A lone arginine stands out on the surface we are looking at today, the only positive charge in a patch of small, polar, greasy and acidic side chains. It belongs to our target, a DsrE/DsrF-like family protein from Halobaculum.

Here is the target: MRTVFHVSTVDQLSYVDAKVTNLLADDAVDVRAVVVVVDSPAVVDAAAEGDGRERVEAILAAGDGETAGDSGAETAFRVCSNALRGATATLTDLPARVEAASSGVGELTRLQGGGWAYIRP

And here is the starting design, a minibinder of 69 residues: GRLIIDVKEMSKSEIERALKEFVKNDDKAFDALLELGQYMARNPDLSPEERRQLIEQFAKDNGLDIEVV

Structure prediction before any mutation:
Amino acid sequence: MRTVFHVSTVDQLSYVDAKVTNLLADDAVDVRAVVVVVDSPAVVDAAAEGDGRERVEAILAAGDGETAGDSGAETAFRVCSNALRGATATLTDLPARVEAASSGVGELTRLQGGGWAYIRP
Amino acid sequence: GRLIIDVKEMSKSEIERALKEFVKNDDKAFDALLELGQYMARNPDLSPEERRQLIEQFAKDNGLDIEVV
């Protein structure tokens, strides 16, 4: 299965990493890919430094072979073009694996149309 | 207006922020800036001169009044 988390608020950023970890640890669900999609400038700025940055790095690391002796899952973190336009931070300010997407709603539509489960945490 | 980018005094983040502010209301140039930013993030070993050339080409390709010093 593949899952997309839709993050629009700084509060959601503060705990979405735990939700990703819990999902990947749940033996009842075979999740092979997780994407976090951000559509808010405030979340982009929070992701650039401090606790928010550490949480993004944890999400990206959650799919690494070190998590486990699992086969791993692919993880990604995507910020939409409009959120980047409105933010102070740029892609250079974010962890290197963070990606840009054309739009938040467009990215969510494409993923859900591809069979991804949708979670708004 | 005209944007001046100083590759010796500005960090990569400062350069990207200045470019972002300069083009934020031009959808085509902004999309091109995102592509440039992703390319540079994926190629961290670019020399300062290679980065300079990329910024100059970006400005030329998008008709932007940018000088790189």

Every structure is computed, and every effect on binding comes from a calculation rather than an experiment. A script chooses the substitutions, applying each set to the best design so far. At the outset, the binder cannot be placed on the target with confidence.

If E9S and L64I, in loops, and R17K, in helix 1, are engineered into this binder, the target is predicted to find it a much unchanged partner. There is still no reliable placement, and so no contact to interpret. We keep the starting design.

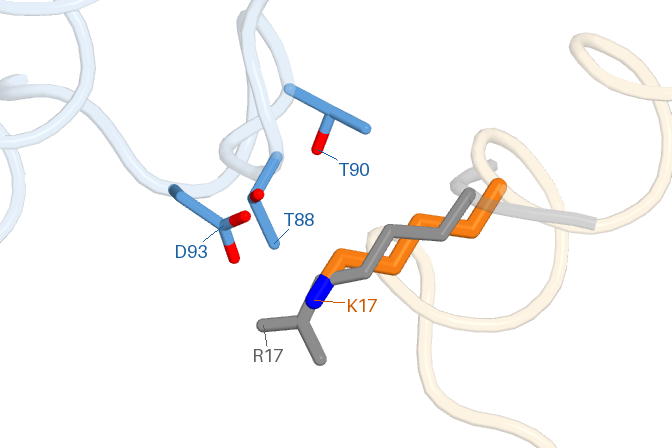
R17K near target T88, T90 and D93, with the old side chain in gray, the new one in orange and target residues in blue. Each close-up shows one of several predicted models, with close polar atoms joined by dashes; the text follows the consensus of the predictions, so the two can differ.

On the matter of F30W, G37M and A41L, all in helix 2, predicted binding improves greatly. Now we have an interface. W30 hydrogen-bonds to the target's S81 and lies against L84 and R85, that lone arginine. M37 grazes target T90 and L91, while L41 brushes L91, A96 and V98. Larger side chains plausibly give this helix a hydrophobic face, though we cannot divide the credit. We carry all three forward.

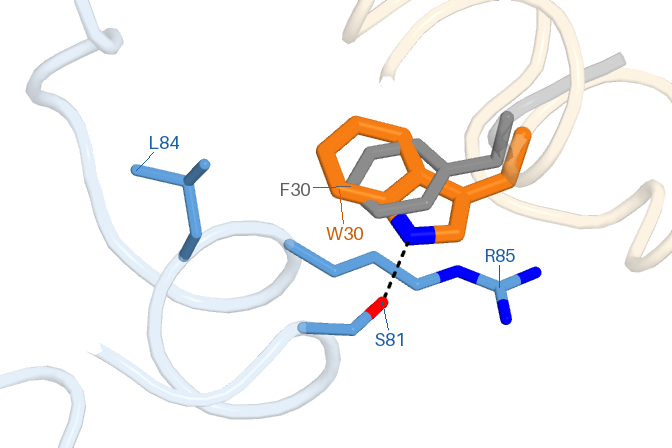
F30W beside target S81, L84 and R85.

Given R17N in helix 1 and D27T in helix 2, the candidate is expected to fall short of the best design so far. Binder R17 loses its salt bridge to target D93, D27 loses its bridge to R85, and binder S13 also lets go of D93. Some packing is gained elsewhere, but it apparently cannot make up for neutralizing both charges.

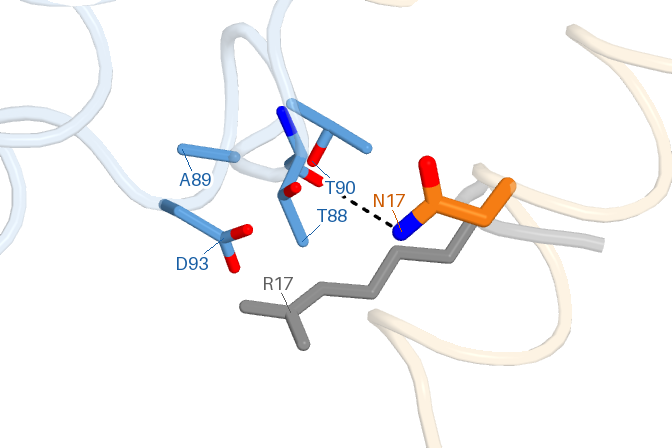
R17N with target T88, A89, T90 and D93.

Grafting K20E onto helix 1 loosens the predicted grip severely. The lysine rests against target R85 and hydrogen-bonds to the backbone of L84, A87 and A89. With glutamate, the binder has no dependable position. Backbone carbonyl oxygens welcome a positive hydrogen-bond donor, so an acid is probably the opposite of what this spot needs.

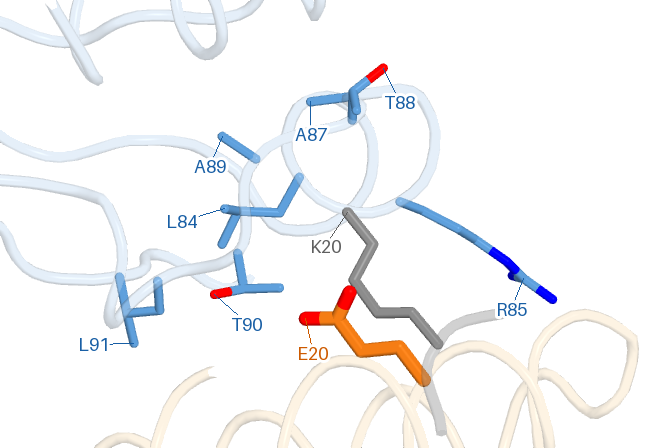
K20E beside the target stretch from L84 to L91.

If I had to sum up the prediction for E16N, also in helix 1, in a word, it'd be better. The glutamate hydrogen-bonds to target T90 and T92. The shorter, neutral asparagine keeps a bond to T92 and still leans on T90. Meanwhile, binder L34 settles against target L84, and M37 against T90 and L91, so the gain may come from closer seating of helix 2. We keep N16.

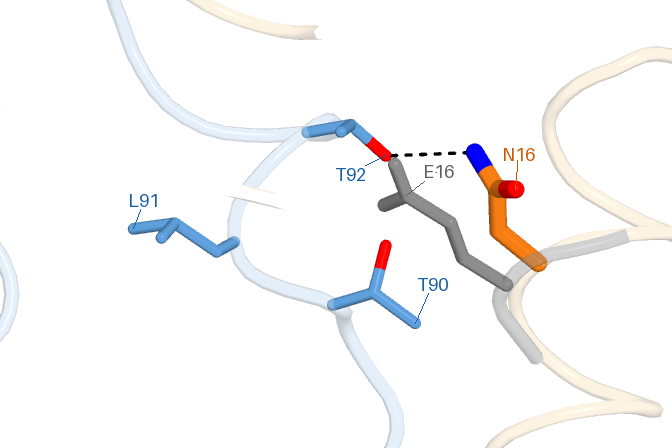
E16N with target T90, L91 and T92.

The status of I55V, in helix 3, is that predicted affinity stays about level. Neither side chain makes lasting contact with the target, so trimming a methyl group here seems immaterial. We stay with isoleucine.

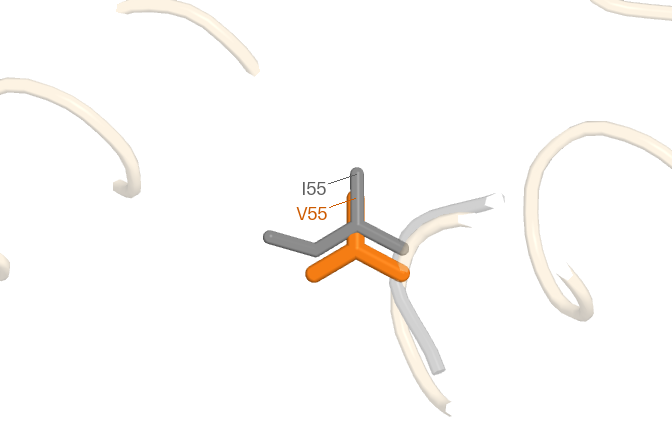
I55V, with no target residue close enough to draw.

If R42L goes into helix 2, the target is expected to find the binder a looser partner. The arginine forms a salt bridge with target E99, whereas leucine finds nothing to hold, and binder L34 also slips off target L84. Losing the charge pair is a likely cause, and R42 stays.

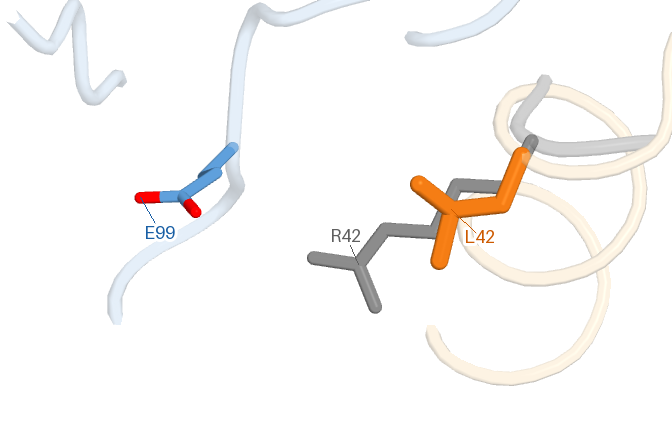
R42L and target E99.

As for R17I in helix 1, K24Q in a loop and L41Y in helix 2, modelled binding suffers badly. Beforehand, R17 pairs with target D93, the backbone of K24 bonds to R85, and L41 nestles against L91, T92 and A96. Afterward, the placement is uncertain. The lost charge or the bulky tyrosine could be responsible, but we cannot separate the three changes.

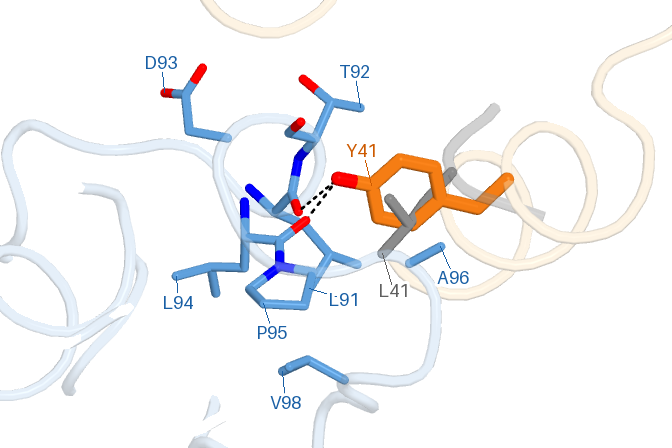
L41Y with target L91 through A96, and V98.

Given L34Y and Q38F, both in helix 2, the candidate is expected to fall far below the best design so far. L34 sits against target S81 and L84, while Q38 lies on L91 and hydrogen-bonds to the backbone of A100. With two aromatic rings there, no convincing complex emerges. Crowding is plausible, and phenylalanine cannot supply the glutamine's hydrogen bond.

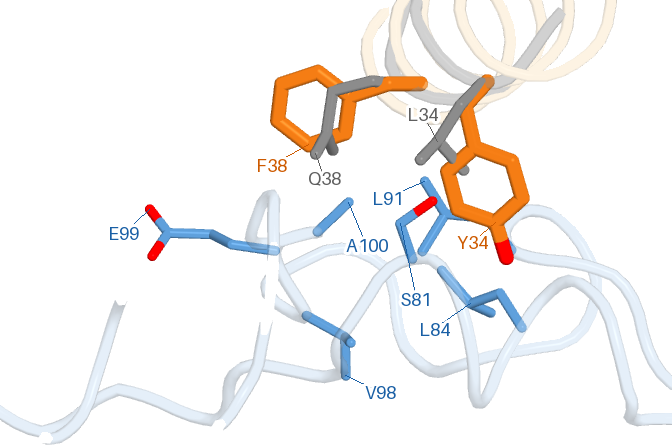
L34Y and Q38F laid onto the earlier design's pose, with target S81, L84, L91 and V98 through A100.

Grafting L34Y alone onto that design also weakens its computed hold drastically. Once again the binder cannot be reliably placed, so the tyrosine is enough to do this without Q38F. I infer that the space beside target S81 and L84 accommodates a leucine but not a long ring tipped with a hydroxyl.

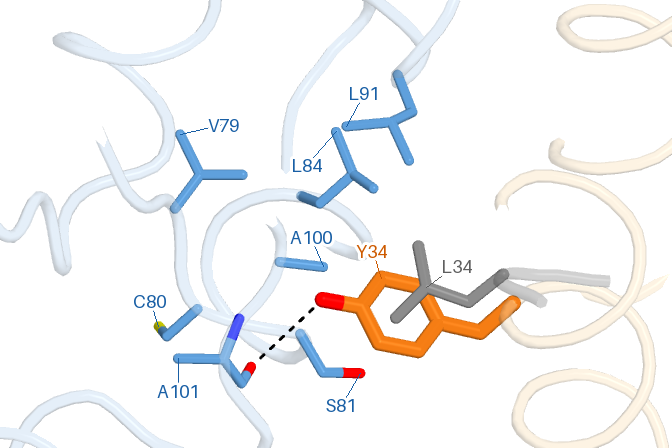
L34Y among target residues including S81, L84, L91 and A100.

If I had to sum up R17Y in helix 1 with L34S and M40Q in helix 2, the forecast would be much worse. We give up R17's bridge to target D93, L34's fit against S81 and L84, and M40's faint touch on T92, and no trustworthy arrangement replaces them. Serine may be too small and polar for position 34, though this candidate does not isolate it.

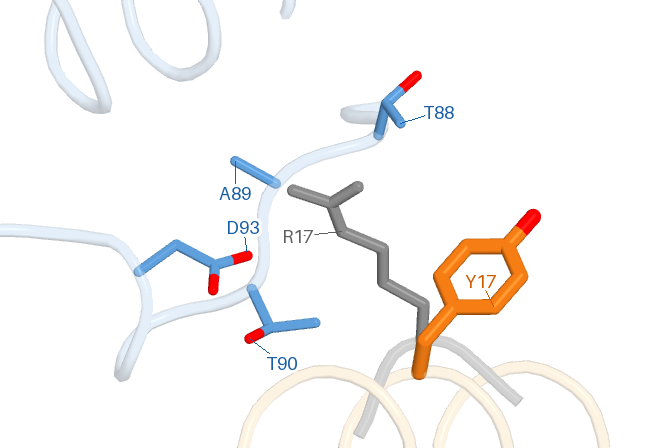
R17Y near target T88, A89, T90 and D93.

For K12D with R17K, both in helix 1, the status is predicted affinity improved. D12 just reaches target T92, where the lysine had no persistent contact. K17 still rests on T90 but lacks the salt bridge to D93, and binder M37 loses contact with T90 and T92. These contacts do not explain the gain, though they suggest that the bridge is dispensable. Both substitutions join the best design so far.

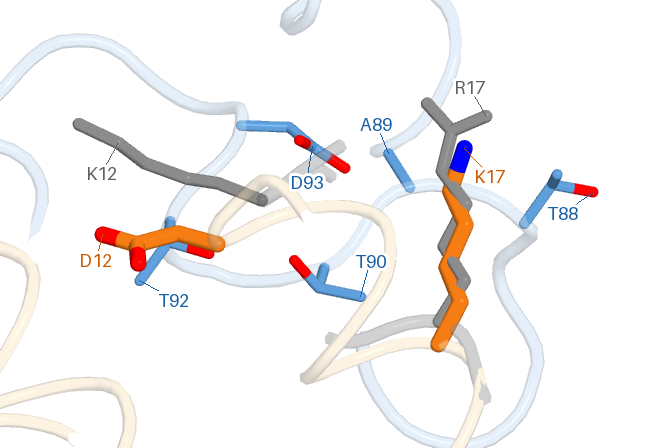
R17K and K12D with target T88, A89, T90, T92 and D93.

If Q57K is built into helix 3, the target should, by prediction, find an essentially unchanged partner. Neither residue engages it steadily, so the added charge presumably has nothing to act on. We leave Q57 in place.

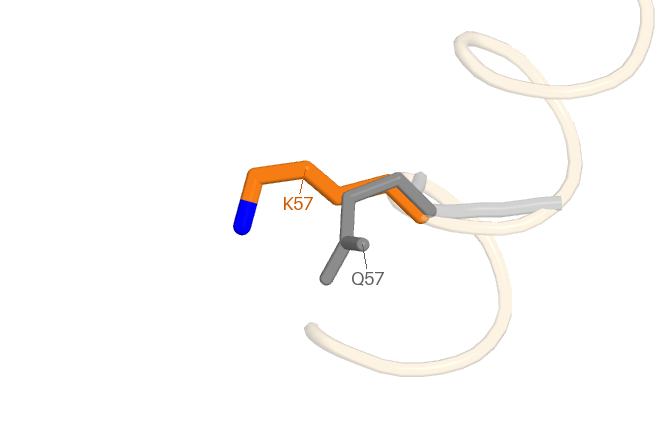
Q57K, with no target residue near enough to show.

On the matter of D31E, L34Q and L41E, all in helix 2, computed binding suffers heavily. E31 turns a light touch on target S81 into a hydrogen bond, and E41 bonds to the backbone of A96. But Q34 only skims S81 and A100, where leucine sat snugly, and position 41 loses L91. The new hydrogen bonds probably cannot repay the cost of putting polar groups on a greasy surface.

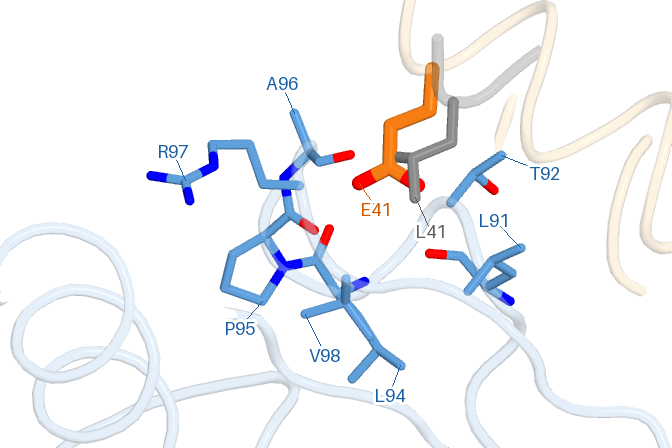
L41E with target L91, T92 and L94 through V98.

Given K20F in helix 1 and Q38M in helix 2, we expect binding well short of the best design so far. K20 donates hydrogen bonds to the backbone of target L84, R85 and A87, and Q38 bonds to that of A100. Neither replacement can do this job, which may be why the model no longer settles on a pose.

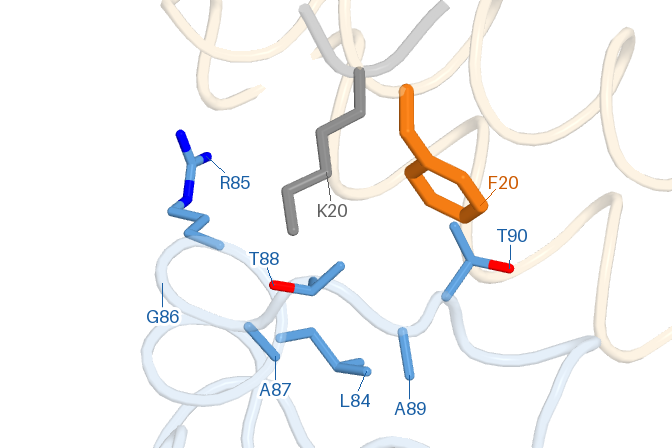
K20F beside target L84 through T90.

Grafting K17R and K20E onto helix 1 sharply loosens the predicted grip. R17 only brushes target T88 and T90. E20 leans on T90, with all the lysine's backbone hydrogen bonds gone, and a regained bridge from binder R42 to target E99 is no rescue. Having seen K20E alone, I suspect the glutamate.

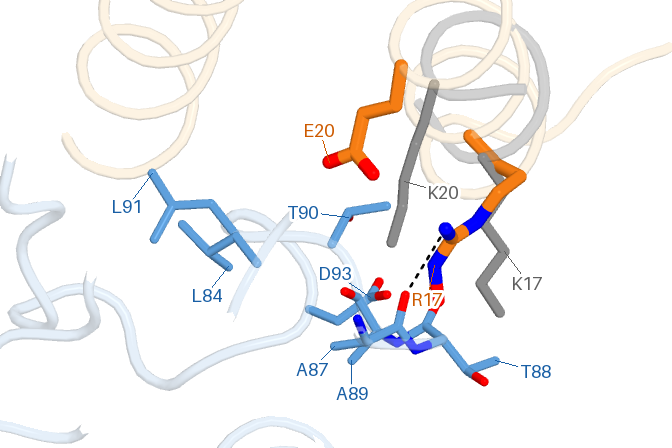
K20E and K17R with target L84, A87 through L91, and D93.

If I had to sum up L41F, in helix 2, the prediction would be far worse. Phenylalanine touches the same target residues as leucine, namely L91, T92 and A96, but its neighbors shift. Binder M37 leaves L91, Q38 trades its hydrogen bond to A100 for simple contact, and K20 swaps the backbone of R85 for that of A89. The ring seems to nudge the interface out of alignment.

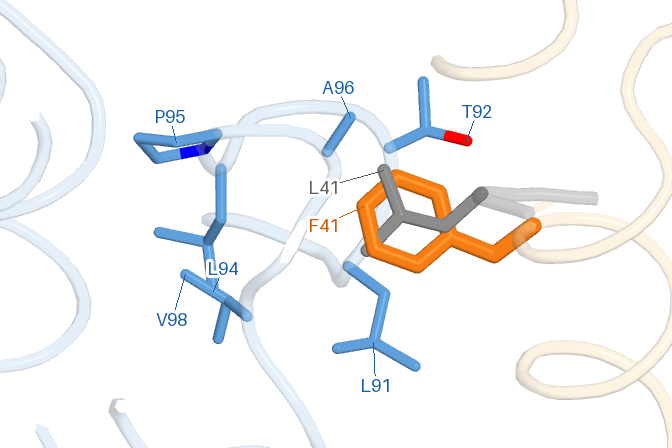
L41F with target L91, T92, L94, P95, A96 and V98.

The status of D26N in a loop, L34I in helix 2 and F58Y in helix 3 is predicted affinity improved. N26 grazes target R85 just as the aspartate does, I34 keeps S81 but gives up A100, and position 58 stays clear of the target. The contacts offer no clear reason for the gain, and we keep all three.

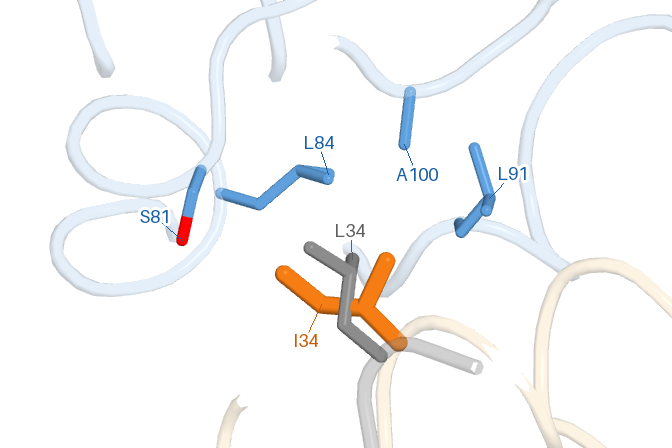
L34I with target S81, L84, L91 and A100.

That candidate is the best overall, with a confidently modelled interface and predicted binding far better than at the start: GRLIIDVKEMSDSEINKALKEFVKNNDKAWDALIELMQYMLRNPDLSPEERRQLIEQYAKDNGLDIEVV

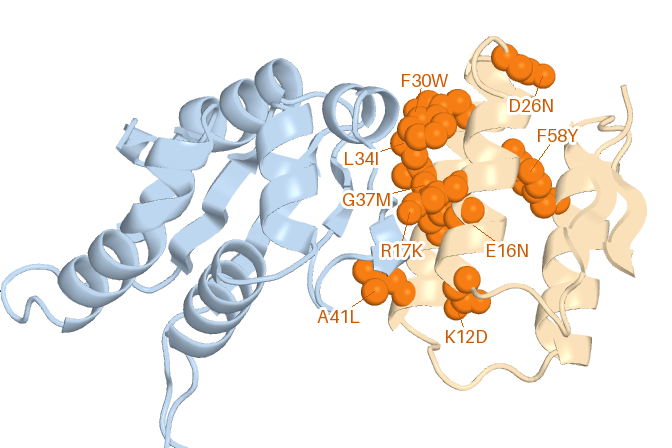
The final complex, with the target in pale blue, the binder in pale orange and side chains that differ from the start as orange spheres.

So what does this target want? The predictions favor a hydrophobic face on the binder's helix 2: tryptophan at 30 against target S81, L84 and R85, a medium aliphatic side chain at 34, methionine at 37 over L91, and leucine at 41 against L91, T92, P95 and A96.

Around that face, they favor well-placed polar groups. Lysine at 20 bonds to the target backbone around R85, and glutamine at 38 to that of V98 and A100. The binder's D27 and the backbone of K24 hold R85, while S13, N16 and K17 meet target D93, T92 and T90, respectively. Arginine at 42 is preferred to leucine, although its bridge to E99 comes and goes.

The clearest things to avoid, by these predictions, are glutamate at 20, tyrosine at 34 and phenylalanine at 41. Polar replacements at 34 and 41, and hydrophobic ones at 20 and 38, also look unfavorable, though we have seen those only in combination.